The starting design is a nanobody against a bacterial MIP18 family-like domain-containing protein. Its CDR2 lies across a mostly hydrophobic patch, while CDR1 and CDR3 meet an acidic loop and a neighbouring helix. All structures and outcomes described here are model predictions, and none has been tested by experiment.

Target sequence: MSETLEMKPASEEELREALYDVVDPELGIDVVNLGLIYGIHIDDSNVATIDMTLTSAACPLTDVIEDQAKSATDGLVSELRINWVWMPPWGPDKITDDGREQLRALGFNV

Starting nanobody: QVQLQESGGGLVQAGGSLRLSCAASGTTSSIYAEGWYRQAPGKERELVAGIVLGVLTKYADSVKGRFTISRDNAKNTVYLQMNSLKPEDTAVYYCAVKRLSGDRPGEVERYWGQGTQVTVSS

The two are predicted to dock like this:
């Protein structure tokens, strides 16, 4: 019995898992653990839009993060788009427990 | 190109305070990380304090609780407030910034200030 050949859109969980490979280049910590992902959306054409934030001081990093995200999701989606959002403002309270452990190991007071 | 202008160093007695400033000029819109380093004679240059994402700070263990790094985003100026100074804090202090290269995509460029001497007498 052959497998169904229908191609399904990537799931939110598959995309979130791939985003663990997208890191802040100074910290080496992923955007998921830094709390930078505000939303993940996949349409019927398998186009993914990631609602992502940064601080205004980190704005120069947007291109680097977009390039990493496109590479990390290559083969999962037909297109990756980043929708940069600034509300609600990002703060250290959005960092996950694992992200805090990684930052503490690097000497940050979080 | 980025130019860094440091100020605020000098001679101070133990227990005193100094505030270092580092004003960045030039192509500053691509600066994403700033820090203060120091080098005492015969020692390797070490990170004293850093700031990332404009809000996350870190400090060398030897200065925690005494030094505070801060940034004025509008002026592209980073500060180091040094309180409760000790003779072992004597060093040349260097400001450093990182920016993304405009000429070689994806490459990081680091720029250093000229250094400012901090001397703490006992």
């Amino acid at each position: 019995m052959s497998e169904t050949l229908e191609m399904k859109p990537a799931s939110e969980e598959e995309l979130r898992e791939a985003l663990y490979d997208v890191v802040d280049p100074e910290l080496g910590i992923d955007v998921v653990n830094l709390g930078l992902i505000y939303g993940i959306h996949i349409d019927d054409s398998n186009v993914a839009t990631i609602d992502m934030t940064l601080t205004s001081a980190a704005c120069p990093l947007t291109d680097v993060i977009e390039d990493q995200a496109k590479s990390a999701t290559d083969g999962l989606v037909s297109e990756l788009r980043i929708n940069w959002v600034w509300m609600p403002p990002w703060g250290p309270d959005k960092i996950t427990d694992d992200g805090r452990e990684q930052l503490r190991a690097l000497g940050f007071n979080v | 190109q980025v130019q860094l202008q440091e100020s605020g160093g000098g001679l101070v007695q133990a227990g005193g305070s100094l505030r270092l400033s580092c004003a960045a000029s030039g192509t500053t819109s691509s600066i994403y990380a700033e820090g203060w380093y120091r080098q005492a004679p015969g020692k390797e240059r070490e990170l004293v304090a850093g700031i990332v994402l404009g809000v996350l700070t870190k400090y060398a263990d030897s200065v925690k609780g005494r030094f505070t790094i801060s940034r004025d985003n509008a002026k592209n100026t980073v500060y180091l407030q040094m309180n409760s100074l000790k003779p072992e804090d004597t060093a040349v202090y260097y400001c450093a910034v990182k920016r993304l290269s405009g000429d070689r995509p994806g490459e990081v460029e680091r720029y250093w200030g000229q250094g400012t001497q901090v001397t703490v007498s006992s």

Numbering runs sequentially along each chain and follows no antibody scheme. Binder Val52, Val55 and Leu56 cover the patch formed by target Leu27, Trp90, Pro92, Leu103 and Phe108. Binder Lys98 forms a salt bridge with target Glu26 in the acidic loop, and binder Tyr32 and Leu100 rest on the target helix at Leu61 and Val64. Each trial changes the binder and is compared with the template, the best design so far.

Trial 1, Ile31Trp+Leu100Trp, is predicted to weaken binding. Ile31 only grazes target Ala57 and Pro60, while Leu100 contacts target Val64. The variant cannot be placed reliably, so crowding by the indole rings is only a possibility, and neither change can be singled out.

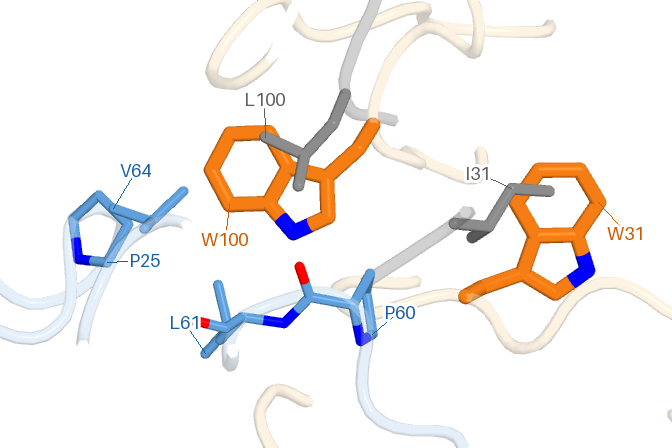
Ile31Trp+Leu100Trp near target Pro60, Leu61 and Val64, with old side chains gray, new ones orange and target residues blue. Dashes in these pictures mark polar contacts in a single prediction; the description keeps to bonds found in a majority of the models.

In trial 2, Leu53Ile underperforms in silico. Leu53 in CDR2 makes a backbone hydrogen bond with target Thr55, whereas the isoleucine variant has no dependable binding mode. Moving the branch next to the backbone may disturb the local fit.

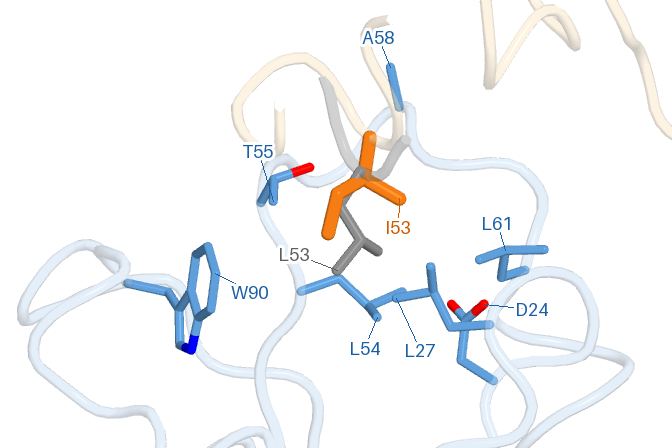
Leu53Ile beside target Thr55, Ala58 and Trp90.

Trial 3 combines Val52Arg+Val55Ile+Thr57Ile+Tyr59Asn and is predicted to diminish binding. In the template, Val52 sits against target Glu26, Leu27 and Phe108, and Val55 against target Trp90; the other two make little contact. The new contacts are uncertain. Arginine may be too large and polar for the valine's niche, though any of these changes could contribute.

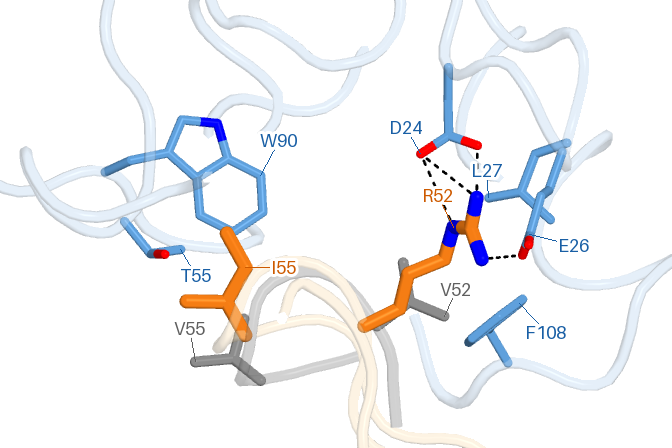
Val52Arg and Val55Ile among target Glu26, Leu27, Trp90 and Phe108.

Leu53Met, in trial 4, is predicted to strengthen binding. Methionine keeps the backbone hydrogen bond with target Thr55 and adds packing against target Ala58 and Trp90. Its flexible, unbranched chain seems to reach surfaces that leucine misses. This variant becomes the template.

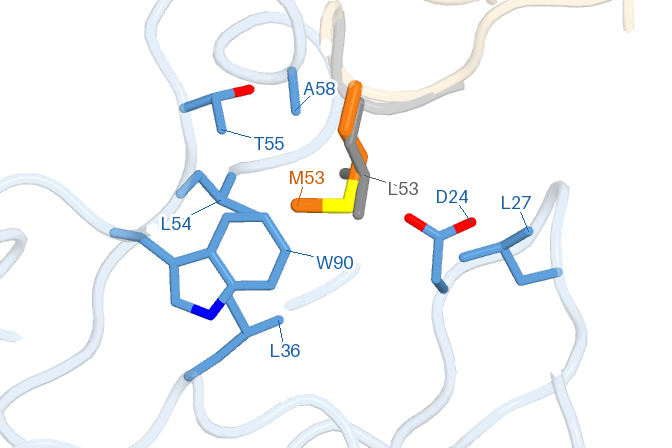
Leu53Met with target Thr55, Ala58 and Trp90.

With Ile31Val+Tyr32His+Leu56Tyr+Lys98Glu, the trial 5 design is predicted to bind much more weakly. It yields no trustworthy placement. The changes affect Tyr32, which lies on target Glu26 and Leu61, and Leu56, which lies on target Pro92, Leu103 and Phe108. They also reverse the charge that pairs with target Glu26, so several causes are plausible.

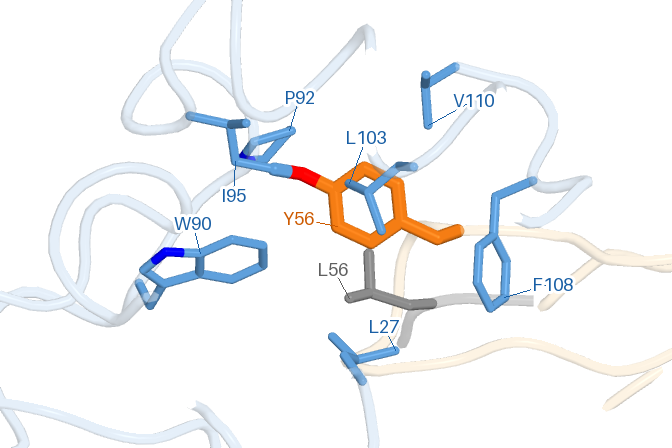
Leu56Tyr among target Pro92, Leu103 and Phe108.

Trial 6, Ile31Val+Leu56Trp, underperforms by a wide margin in silico. Again the variant's contacts cannot be established. Because Ile31 is peripheral and Leu56 sits within the hydrophobic patch, an oversized ring at 56 is the likelier cause, although it is not tested alone.

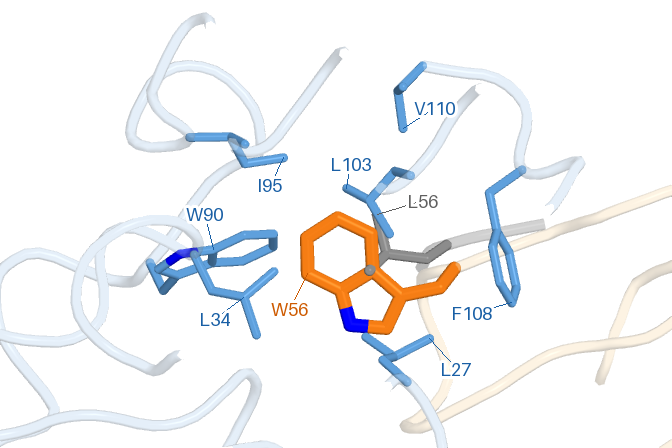
Leu56Trp near target Trp90, Ile95, Leu103 and Phe108.

Val55Ala+Leu100Met+Gly102Phe+Val108Leu is predicted to boost binding in trial 7. In CDR3, Leu108 reaches target Glu26 where valine had no stable contact, Met100 keeps target Val64 but loses Leu61, and Phe102 finds no consistent partner. Ala55 only brushes target Trp90 and Pro92. Meanwhile binder Tyr32 gains a hydrogen bond to target Asp24 and packing on Asp24 and Ala58, suggesting that the loops settle differently. All four changes enter the template.

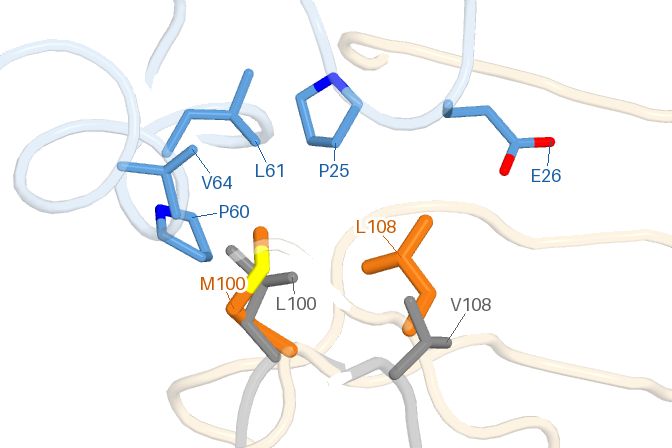
Leu100Met and Val108Leu with target Glu26, Leu61 and Val64.

In trial 8, Ser29Thr+Lys98Glu is predicted to weaken binding sharply. Position 29 stays at the fringe of the interface, but the salt bridge from Lys98 gives way to a carboxylate close to target Glu26. Binder Ala33 and Val52 also lose contact with that glutamate. Charge repulsion probably outweighs the packing gained elsewhere.

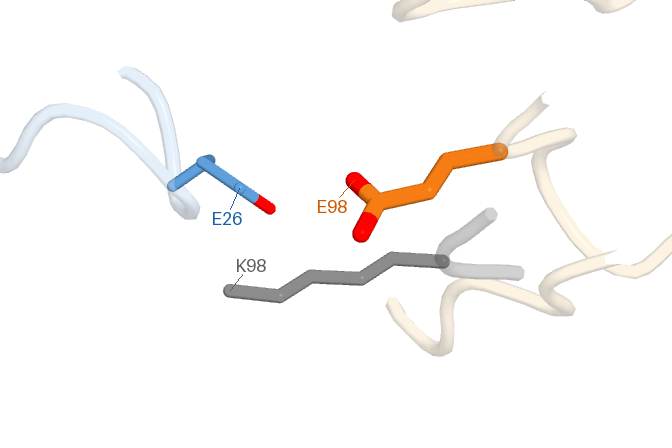
Lys98Glu beside target Glu26.

Trial 9 makes the single change Tyr32Thr, which greatly underperforms in silico. Threonine still touches target Leu61 but gives up the hydrogen bond to Asp24 and the packing on Asp24, Glu26 and Ala58. It appears too short to span the helix and the acidic loop.

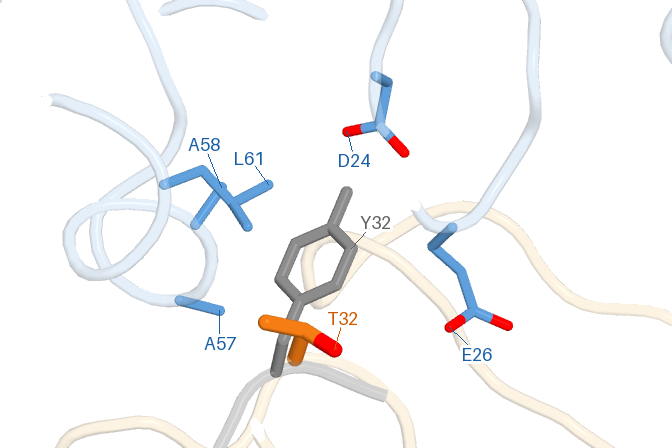
Tyr32Thr with target Asp24, Glu26, Ala58 and Leu61.

The trial 10 design, Tyr32Arg+Ala33Ser, is predicted to bind more tightly. Arg32 forms salt bridges with target Asp24 and Glu26 while staying against Leu61, and Ser33 replaces alanine's packing on target Glu26 with a hydrogen bond. A long cation and a small donor both suit this acidic loop, though their shares cannot be separated. Binder Ser29 gains a backbone hydrogen bond with target Ser56, while Met53 trades its bond with target Thr55 for packing and leaves target Leu36 and Ala58. Both changes are carried forward.

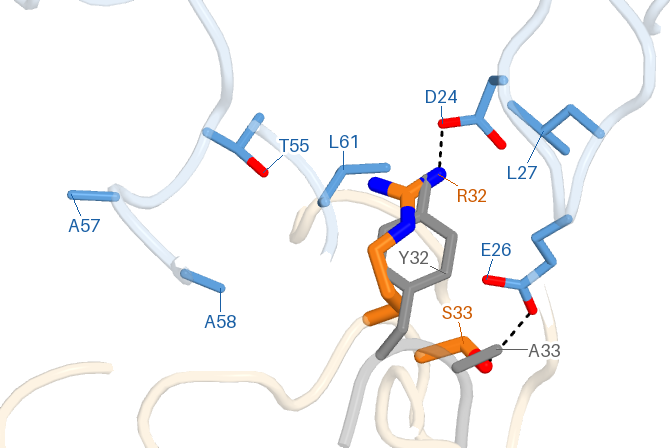
Tyr32Arg+Ala33Ser near target Asp24, Glu26 and Leu61.

Met53Val, in trial 11, is predicted to diminish binding greatly. Valine contacts target Thr55 and Trp90 just as methionine does, so local contacts do not explain the result. However, binder Ser29 loses its bond to target Ser56, and Arg32 its bridge to target Glu26. As with isoleucine, branching near the backbone may unsettle the fit.

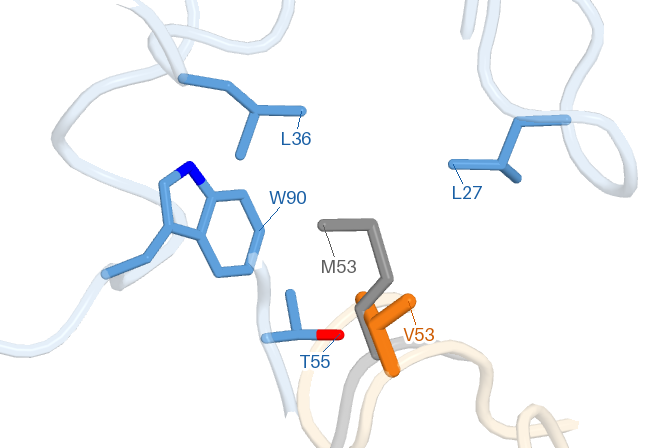
Met53Val beside target Thr55 and Trp90.

Trial 12, Phe102Tyr, leaves predicted binding about the same. Phe102 now rests on target Pro60, and tyrosine does likewise, its hydroxyl adding no evident partner. The template keeps phenylalanine.

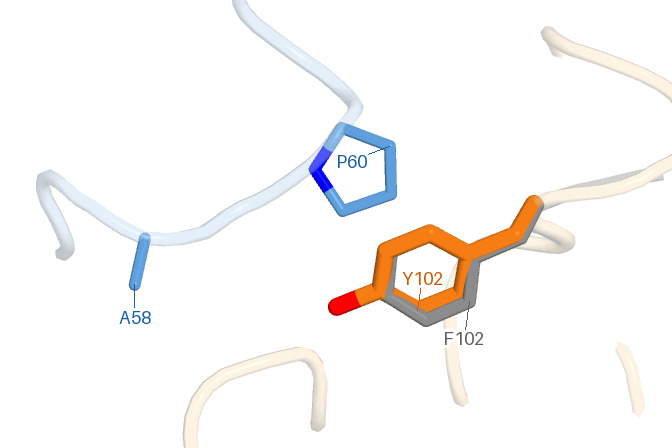
Phe102Tyr next to target Ala58 and Pro60.

For trial 13, Ser33Lys+Leu56Lys+Met100Lys+Leu108Tyr is predicted to weaken binding severely. No reliable complex emerges. In the template, Ser33 and Leu108 engage target Glu26, Leu56 covers target Leu103 and Phe108, and Met100 covers target Pro60 and Leu61. Charges on those nonpolar surfaces, or extra bulk around the glutamate, could each be costly.

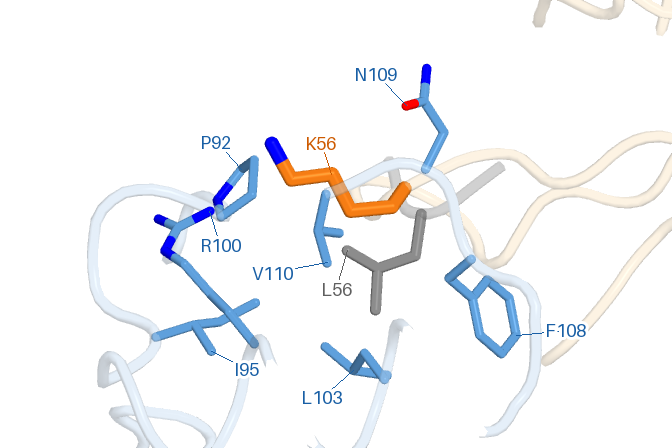
Leu56Lys, laid onto the template's pose, near target Leu103 and Phe108.

Trial 14, the reversion Leu108Val, underperforms in silico. The shorter side chain no longer holds contact with target Glu26. This isolates one change from trial 7 and suggests that leucine's extra reach is useful.

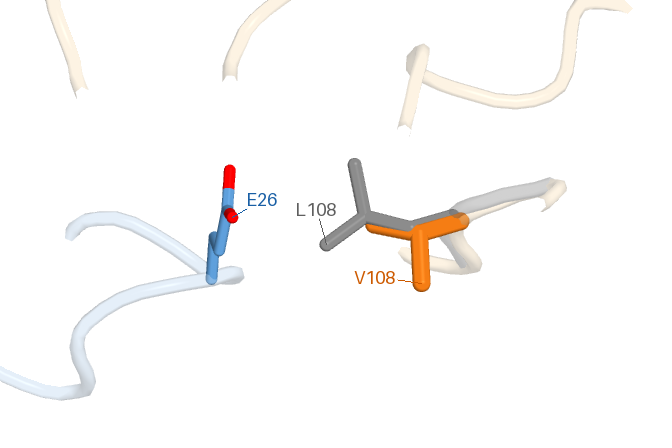
Leu108Val beside target Glu26.

With Val52Gly in trial 15, the nanobody is predicted to bind far more weakly. Glycine removes the side chain that meets target Leu27 and Phe108, and the variant's placement becomes uncertain. Lost hydrophobic contact and a looser CDR2 are both plausible reasons.

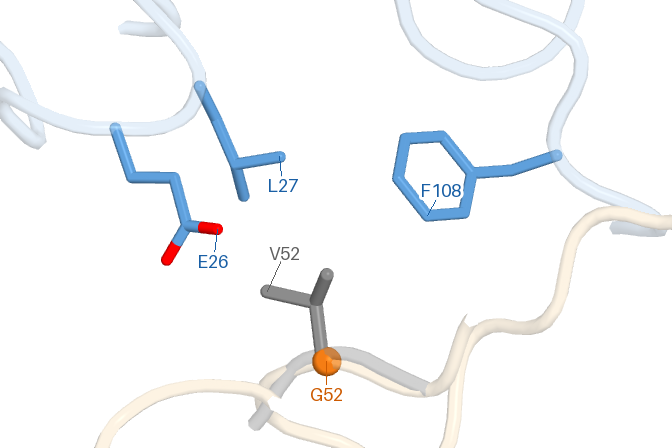
Val52Gly, laid onto the template's pose, with target Glu26, Leu27 and Phe108.

Ser29Tyr+Arg32Asn is predicted to diminish binding in trial 16. Tyr29 loses the backbone hydrogen bond with target Ser56 and only skims the surface. Asn32 hydrogen-bonds to target Glu26 but lacks arginine's salt bridges and its contact with target Leu61. Binder Lys98 regains a bridge to Glu26, apparently without making up the difference.

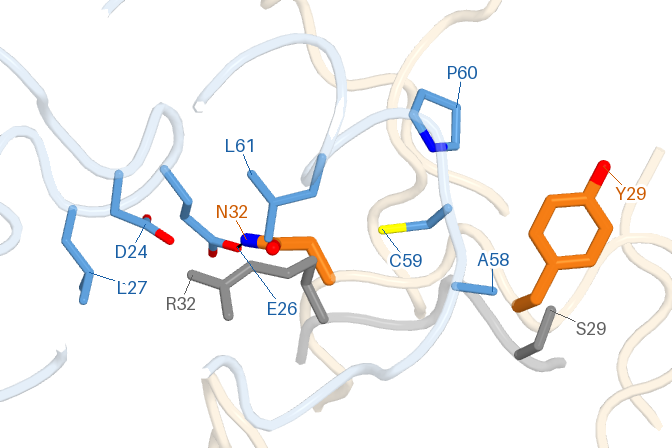
Ser29Tyr+Arg32Asn near target Asp24, Glu26, Ala58 and Leu61.

The best design overall is the template from trial 10, carrying Tyr32Arg+Ala33Ser+Leu53Met+Val55Ala+Leu100Met+Gly102Phe+Val108Leu. It far outperforms the starting design in silico, and its interface is modelled with confidence.

Final nanobody: QVQLQESGGGLVQAGGSLRLSCAASGTTSSIRSEGWYRQAPGKERELVAGIVMGALTKYADSVKGRFTISRDNAKNTVYLQMNSLKPEDTAVYYCAVKRMSFDRPGELERYWGQGTQVTVSS

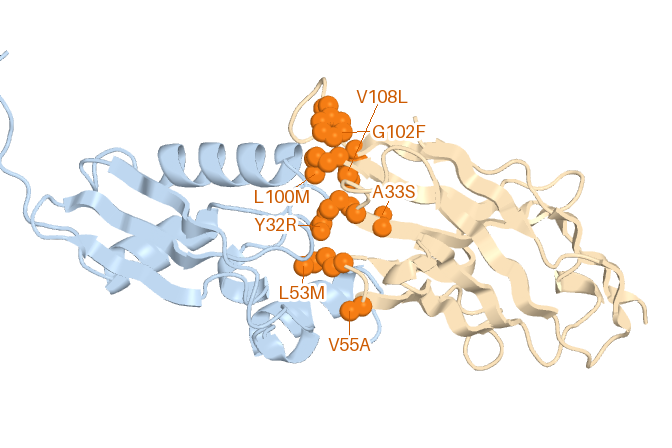
The final complex, with the target pale blue, the binder pale orange and side chains that differ from the start as orange spheres.

The predictions favor a binder that meets target Asp24 and Glu26 with positive charge and hydrogen-bond donors. Arginine at binder position 32 does this together with serine at 33, supported by leucine at 108. On the hydrophobic patch, they favor valine at 52 against target Leu27 and Phe108, methionine at 53 against target Thr55 and Trp90, and leucine at 56 against target Leu103 and Phe108. Binder Met100 covers target Pro60 and Leu61, and either phenylalanine or tyrosine serves at 102. Hydrogen bonds involving backbone atoms join binder Ser29, Thr57 and Lys58 to target Ser56, Asn109 and Leu106, respectively.

Single changes argue against threonine at binder position 32, glycine at 52, β-branched residues at 53 and a shorter chain at 108. With less certainty, since the changes come in combination, the predictions also disfavor an acid at 98 and a large aromatic or lysine at 56.